Designing a minibinder for a Yonginvirus flagellar and swarming motility protein

The target is the flagellar and swarming motility protein of an unclassified Yonginvirus, possibly just one domain of it.

Target sequence: MSKQLFEVSEENGTKHSINAAHVVAVVDNGDKGSAIVFGFGGSLNVKESYRSVRGYVKKGLAVAGDTDAE

Starting binder: SNYVFIELRFEYKNGSEIDLDLTLPFDEEESLEELERKALRTLREVIEVLKEKIIKKLLEFNKDGEAENEEEIEEQVLAMIDNAKEYFDEELSQ

All the structures and changes in binding that follow are predictions, not measurements.

Step 1. We begin with two swaps in the binder, F5→W and V49→L. F5, on the first strand, rests against the target's K58 and L61, while V49, on the first helix, grazes its G42 and S43. Judged against the starting design, our baseline, the variant's predicted hold is far looser. No reliable pose emerges. Both swaps add bulk, so crowding is plausible, but either could be responsible.

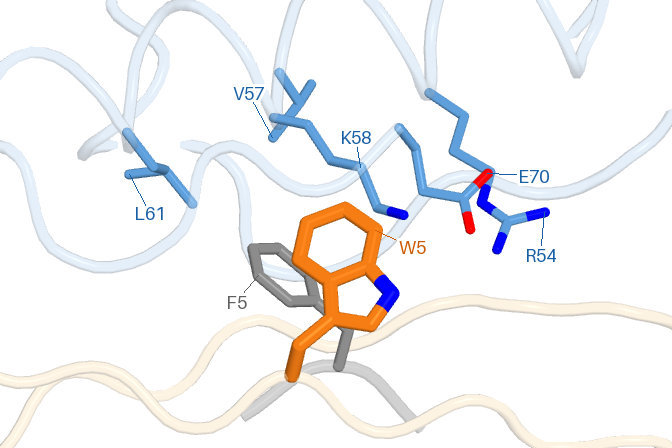
F5→W near the target's R54, V57, K58 and L61, with the old side chain gray, the new one orange and target residues blue. Only one of the repeated predictions is pictured each time, with dashes for its possible hydrogen bonds; the description keeps to bonds found in a majority of the models.

Step 2. Next come Y3→L and D19→N. The binder's Y3, on the first strand, lies against the target's L61. D19, on the second strand, pairs its backbone with the target's D28, despite their like charges, and leans on its Y50. The pair greatly weakens predicted affinity, leaving no convincing pose. Removing a repulsion sounds helpful, but any benefit could be masked by losing the ring at position 3.

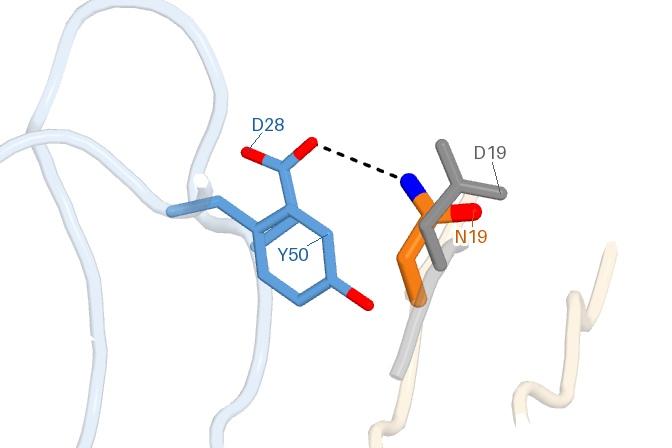
D19→N beside the target's D28 and Y50.

Step 3. E7→T changes a first-strand glutamate that hydrogen-bonds to the target's Y50 and forms a salt bridge with its R54. With threonine in place, the target is predicted to be engaged far worse than by the baseline. The complex cannot be modelled with confidence. Threonine is short and neutral, so it probably offers neither the reach nor the charge these partners need.

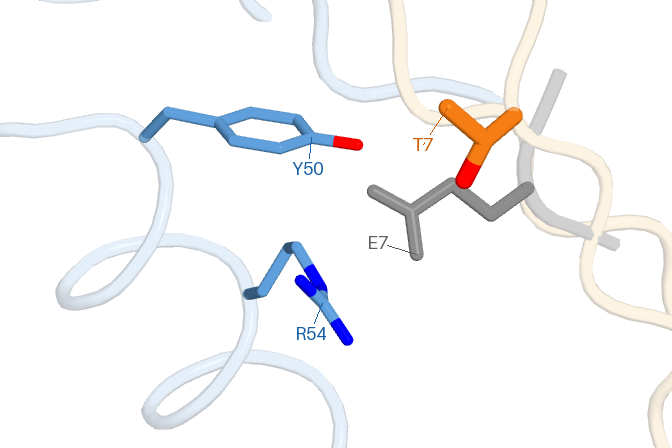
E7→T, overlaid on the earlier pose, with the target's Y50 and R54.

Step 4. Y3→G removes the binder side chain that covers the target's L61. Set against the baseline, this is a much weaker predicted binder, with no dependable pose. Glycine leaves nothing to bury against the leucine, and its flexibility may also loosen the strand.

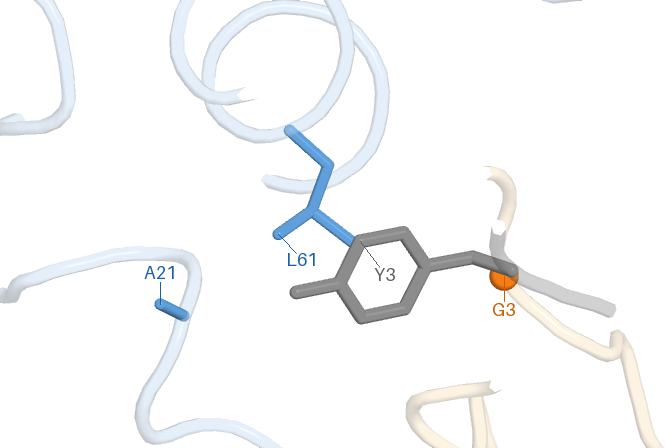
Y3→G, overlaid on the earlier pose, with the target's A21 and L61.

Step 5. V46→Y alters a first-helix valine that sits on the target's A25 and V37. Should the binder carry it, affinity is expected to fall sharply. No trustworthy pose is found. A tyrosine ring is probably too large to fit where valine nestles against these small, nonpolar residues.

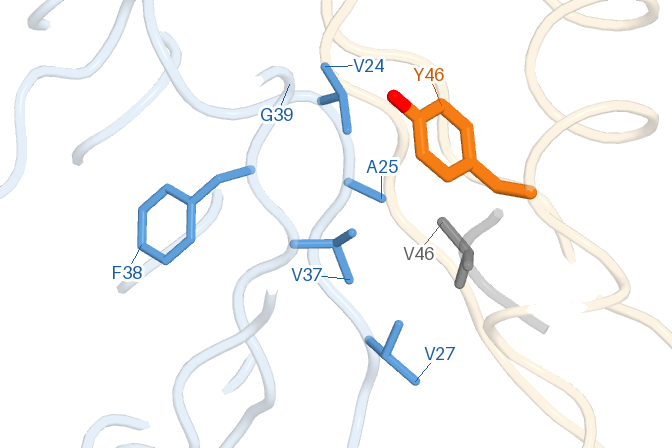
V46→Y, overlaid on the earlier pose, near the target's V24, A25, V27 and V37.

Step 6. K57→R replaces a lysine, further along the same helix, that only brushes the target's D28. Judged against the baseline, the predicted hold is firmer, and this variant becomes the new baseline. The arginine lightly touches the target's N29, and the binder's E7 now also rests on the target's Y50. Arginine has more hydrogen-bond donors to offer this polar edge, though such light contact hardly explains the gain.

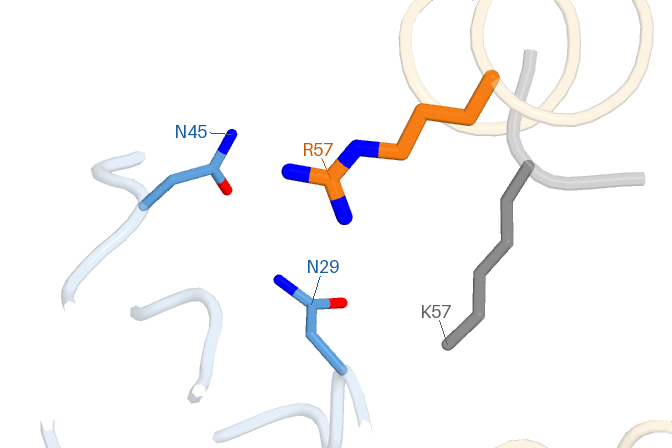
K57→R, with the old binder overlaid on the new pose, near the target's N29 and N45.

Step 7. Now the binder takes E7→H and F61→L. E7 engages the target's Y50 and R54, whereas F61, on the first helix, makes no lasting target contact. Together they weaken computed affinity substantially. Histidine keeps the hydrogen bond and packing with Y50 but loses the salt bridge to R54. The binder's D21 gains a hydrogen bond to that same tyrosine, and its V49 leaves the target's V37. As in step 3, the missing charge is a likely cause, although F61→L could disturb the binder's own fold.

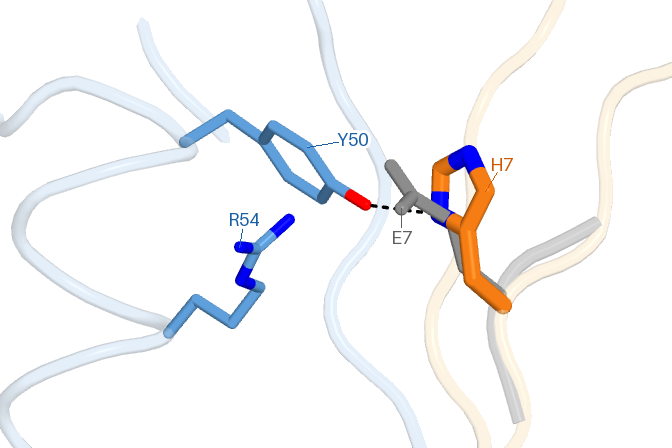
E7→H beside the target's Y50 and R54.

Step 8. D19→Y is paired with T42→S. The binder's D19 lies by the target's D28 and Y50, and T42, on the first helix, touches its V24. With both in place, modelled engagement is much worse than the baseline's, and the pose is uncertain. Tyrosine may crowd the strand pairing, or serine may miss the methyl group that threonine offers the valine.

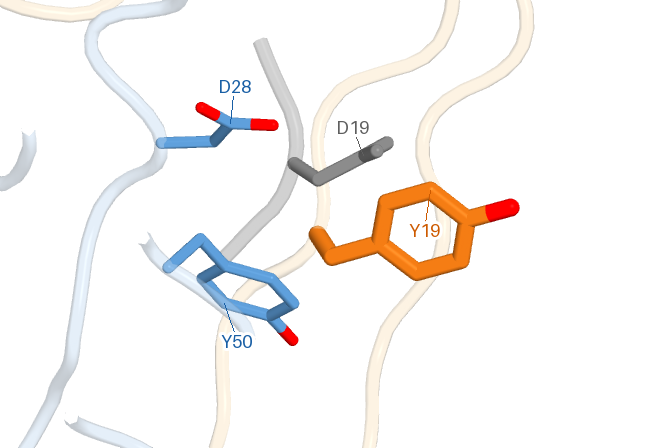
D19→Y beside the target's D28 and Y50.

Step 9. Y3→W and E7→Y both change the binder's first strand, where Y3 meets the target's L61 and E7 its Y50 and R54. The variant is predicted to be a far weaker binder than the baseline, and it finds no clear pose. Losing the acid at position 7 again could suffice, so we learn little about tryptophan at position 3.

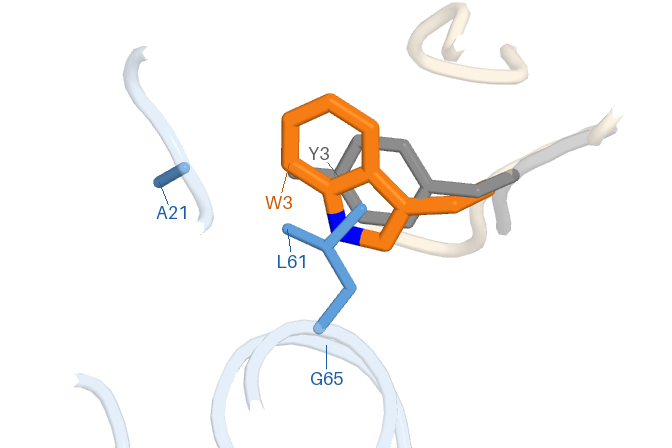
Y3→W near the target's A21, L61 and G65.

Step 10. Here the swaps are D21→K and R57→N. The binder's D21, on the second strand, pairs its backbone with the target's V26, lies against Y50 and R54, and forms a salt bridge with the latter. R57 grazes the target's N29. Should the binder carry both, its computed affinity drops steeply, with no credible pose. Lysine facing an arginine presumably turns attraction into repulsion, though giving up R57 may also cost something.

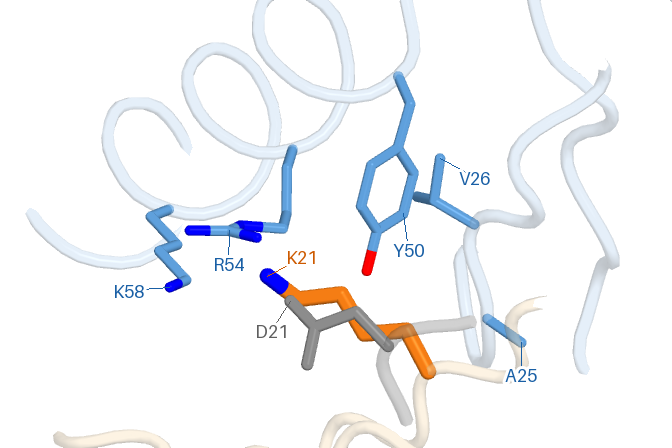
D21→K, overlaid on the earlier pose, near the target's V26, Y50, R54 and K58.

Step 11. D21→E lengthens the binder's acid facing the target's R54, and K53→T replaces a first-helix lysine that hydrogen-bonds to the target's S43. Against the baseline, the predicted hold is firmer, and both swaps are carried forward. E21 keeps the backbone pairing with V26 and the bridge to R54, and now bridges to the target's K58 too. Its packing on the target's Y50 lapses, as does E7's, and T53 makes no steady contact. The extra methylene's reach is an appealing explanation, but neither swap is tested alone.

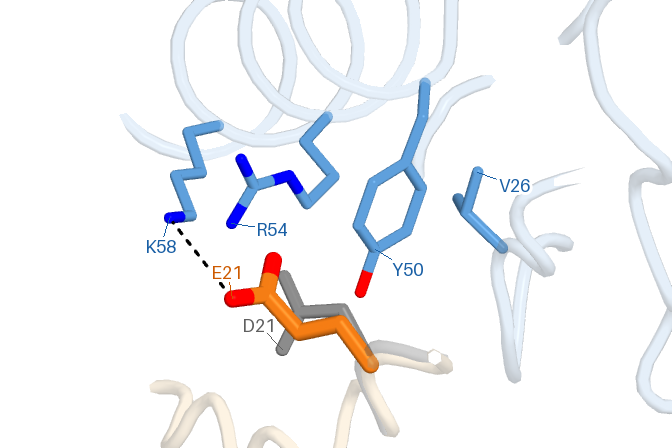
D21→E with the target's V26, Y50, R54 and K58.

Step 12. L20→K and L50→A change two binder leucines. L20, on the second strand, rests on the target's V27 and hydrogen-bonds through its backbone to the target's Y50. L50, on the first helix, covers the target's V27 and V37. These swaps severely weaken predicted affinity, and no pose is convincing. One puts a charge on a nonpolar patch and the other likely leaves a cavity, so either could do harm.

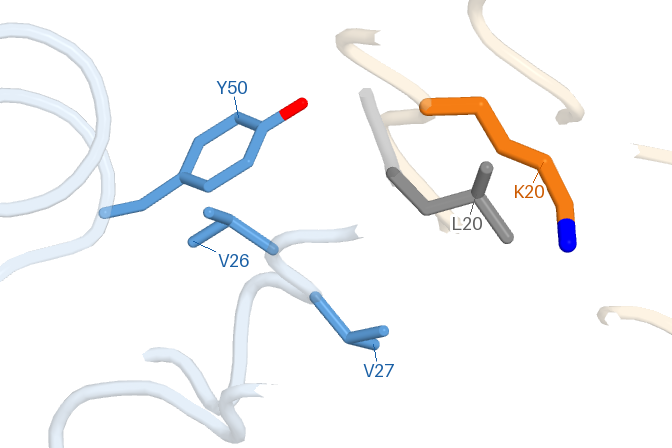
L20→K, overlaid on the earlier pose, with the target's V26, V27 and Y50.

Step 13. F5→K comes with D19→E. The binder's F5 lies across the target's K58 and L61, and D19 adjoins its D28 and Y50. With these in place, the target is predicted to be engaged much worse than by the baseline. The pose is unresolved. Lysine would trade nonpolar packing for a like charge near K58, while glutamate keeps the one near D28; their effects cannot be separated.

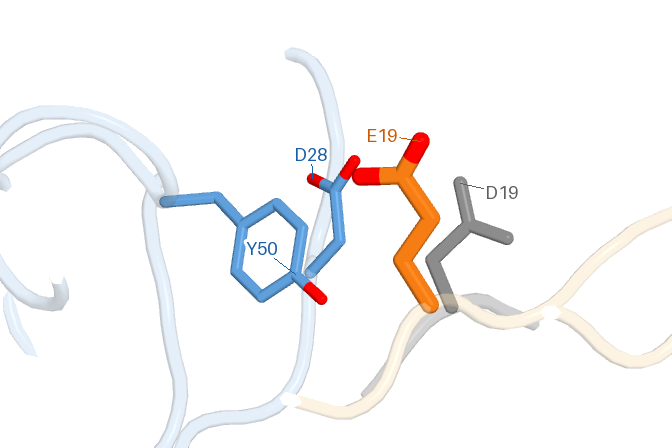
D19→E, overlaid on the earlier pose, beside the target's D28 and Y50.

Step 14. Y3→M and E21→R replace the binder's ring on the target's L61 and its acid bridging to R54 and K58. Set against the baseline, the variant is a much weaker predicted binder, lacking a reliable pose. An arginine facing those basic residues is the obvious suspect, though methionine may also pack less well than tyrosine.

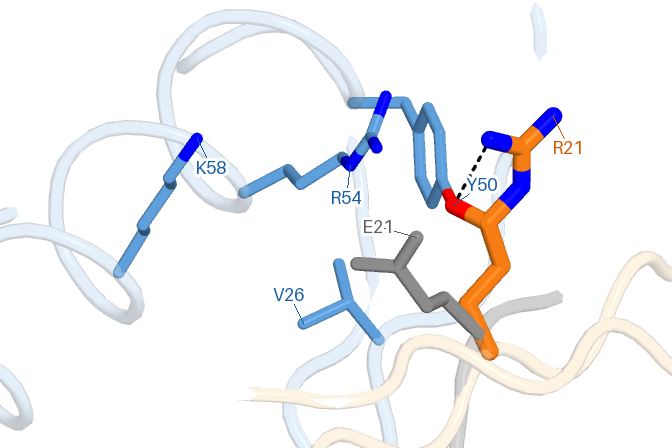
E21→R near the target's V26, Y50, R54 and K58.

Step 15. L20→H and E21→D alter neighbours on the binder's second strand, the first resting on the target's V27, the second bridging to its R54 and K58. Should the binder carry them, affinity is expected to fall a long way. No dependable pose appears. Earlier baselines accommodate aspartate at 21, which casts suspicion on the polar histidine against V27, although losing the reach to K58 may contribute.

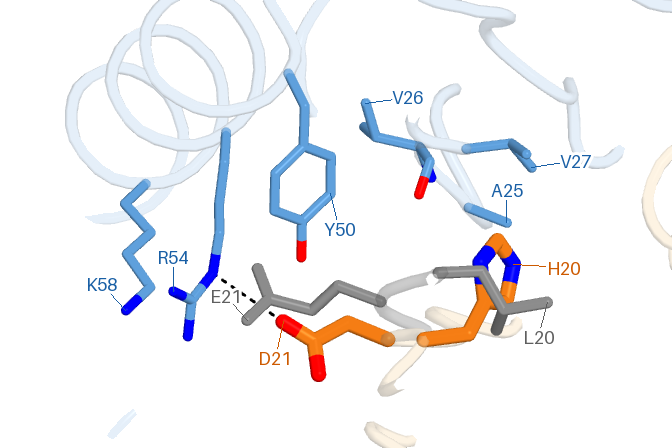
L20→H and E21→D near the target's V26, V27, Y50, R54 and K58.

Step 16. E7→D shortens the binder's acid that meets the target's Y50 and R54, and V46→Y enlarges the valine on its A25 and V37. Judged against the baseline, the modelled hold is far looser. D7 keeps the salt bridge but loses the hydrogen bond to Y50. Y46 lies on the target's V24 and G39 instead, hydrogen-bonding to the glycine's backbone. Meanwhile the binder's T42 comes off the target's V24, and its L50 off V27. The ring seems to displace the helix, consistent with step 5, though the shorter acid may share the blame.

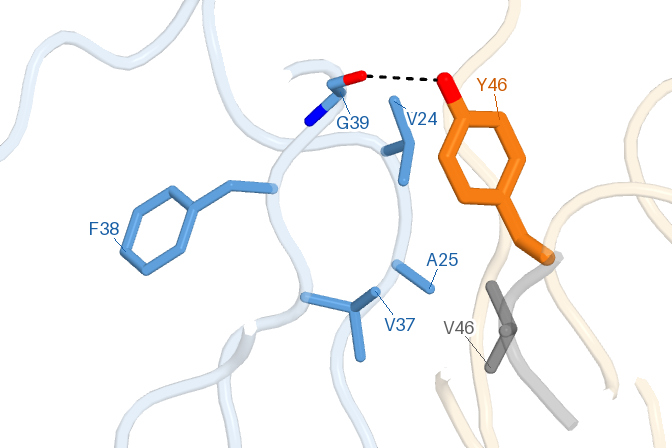
V46→Y among the target's V24, A25, V37, F38 and G39.

Step 17. E21→R now comes alone, replacing the binder's partner for the target's R54 and K58. It greatly weakens predicted affinity, and the pose cannot be trusted. This swap alone could therefore account for step 14. Together with step 10, it suggests that this basic patch repels a positive side chain.

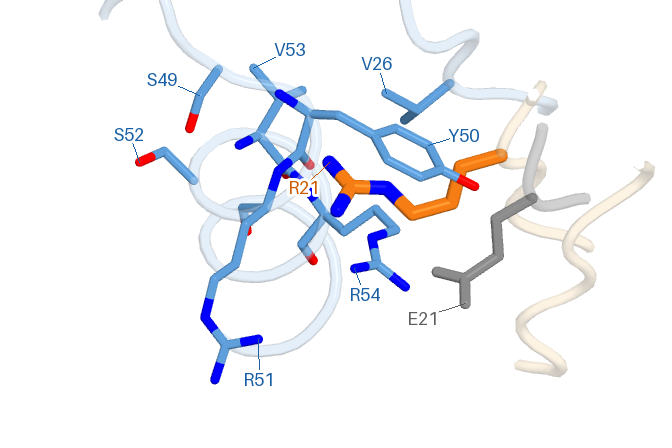
E21→R, overlaid on the earlier pose, near the target's V26, Y50 and R54.

Step 18. T23→I is combined with E45→N. The binder's T23, on the second strand, pairs its backbone with the target's V24 and also packs against it. E45, on the first helix, has no steady target contact. With both in place, predicted engagement is better than the baseline's, and both are kept. I23 preserves the contacts with V24 and extends onto the target's A25, which the binder's V46 relinquishes. N45 just brushes the target's F38. Isoleucine retains threonine's strand-friendly branching while offering a more nonpolar surface, which may explain the gain, but E45→N could help too.

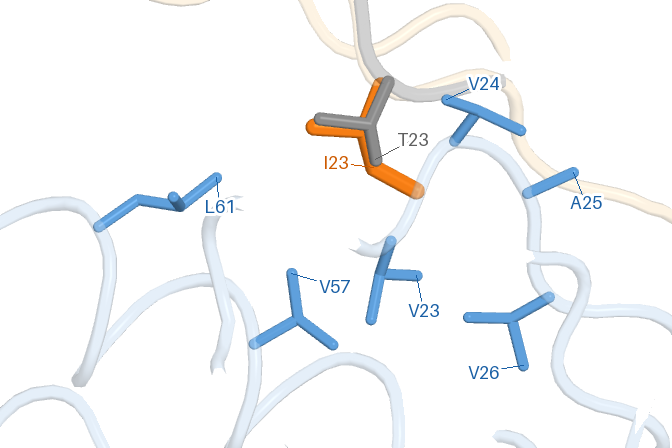
T23→I near the target's V23, V24, A25 and V26.

Step 19. D19→P replaces the binder's aspartate that pairs with the target's D28 and leans on its Y50. Set against the baseline, the variant is a far weaker predicted binder. Proline keeps a backbone hydrogen bond to D28 and packs on both residues. The binder's V46 regains the target's A25, but its V49 leaves G42 and its R57 loses a hydrogen bond to N29. Proline's rigid ring and missing amide hydrogen may distort the strand, outweighing any relief from charge repulsion.

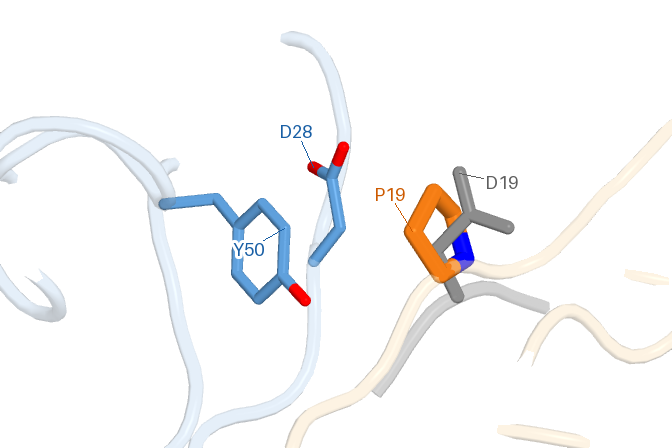
D19→P beside the target's D28 and Y50.

The best design is the one from step 18, carrying D21→E, T23→I, E45→N, K53→T and K57→R. Its interface is modelled with confidence, and it is predicted to bind far better than the start.

Final binder: SNYVFIELRFEYKNGSEIDLELILPFDEEESLEELERKALRTLRNVIEVLKETIIKRLLEFNKDGEAENEEEIEEQVLAMIDNAKEYFDEELSQ

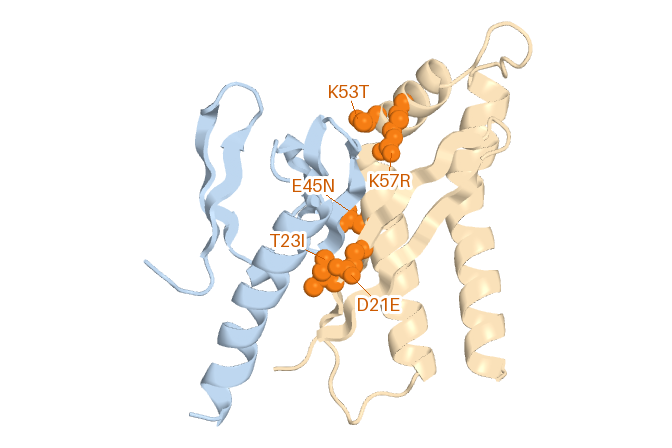
The final complex, with the target pale blue, the binder pale orange and side chains that differ from the start as orange spheres.

For this target, the predictions favor a binder strand whose residues 19, 21 and 23 pair backbones with the target's D28, V26 and V24. They favor glutamates at binder positions 7 and 21, facing the target's Y50, R54 and K58. The target's V24, A25, V27 and V37 suit aliphatic side chains, supplied by the binder's L20, I23, V46 and L50, with T42 and V49 alongside. The binder's aromatic Y3 and F5 cover the target's L61, and its R57 ends up hydrogen-bonded to the target's N29 and the backbone of D28.

The clearest things to avoid in the binder are a positive charge at 21, loss of the acid at 7, glycine at 3, proline at 19 and a bulky ring at 46. Polar residues at 20 also look unfavorable, though they are seen only in paired swaps. For all its closeness to the target's D28, the binder's D19 is bettered by no variant that replaces it.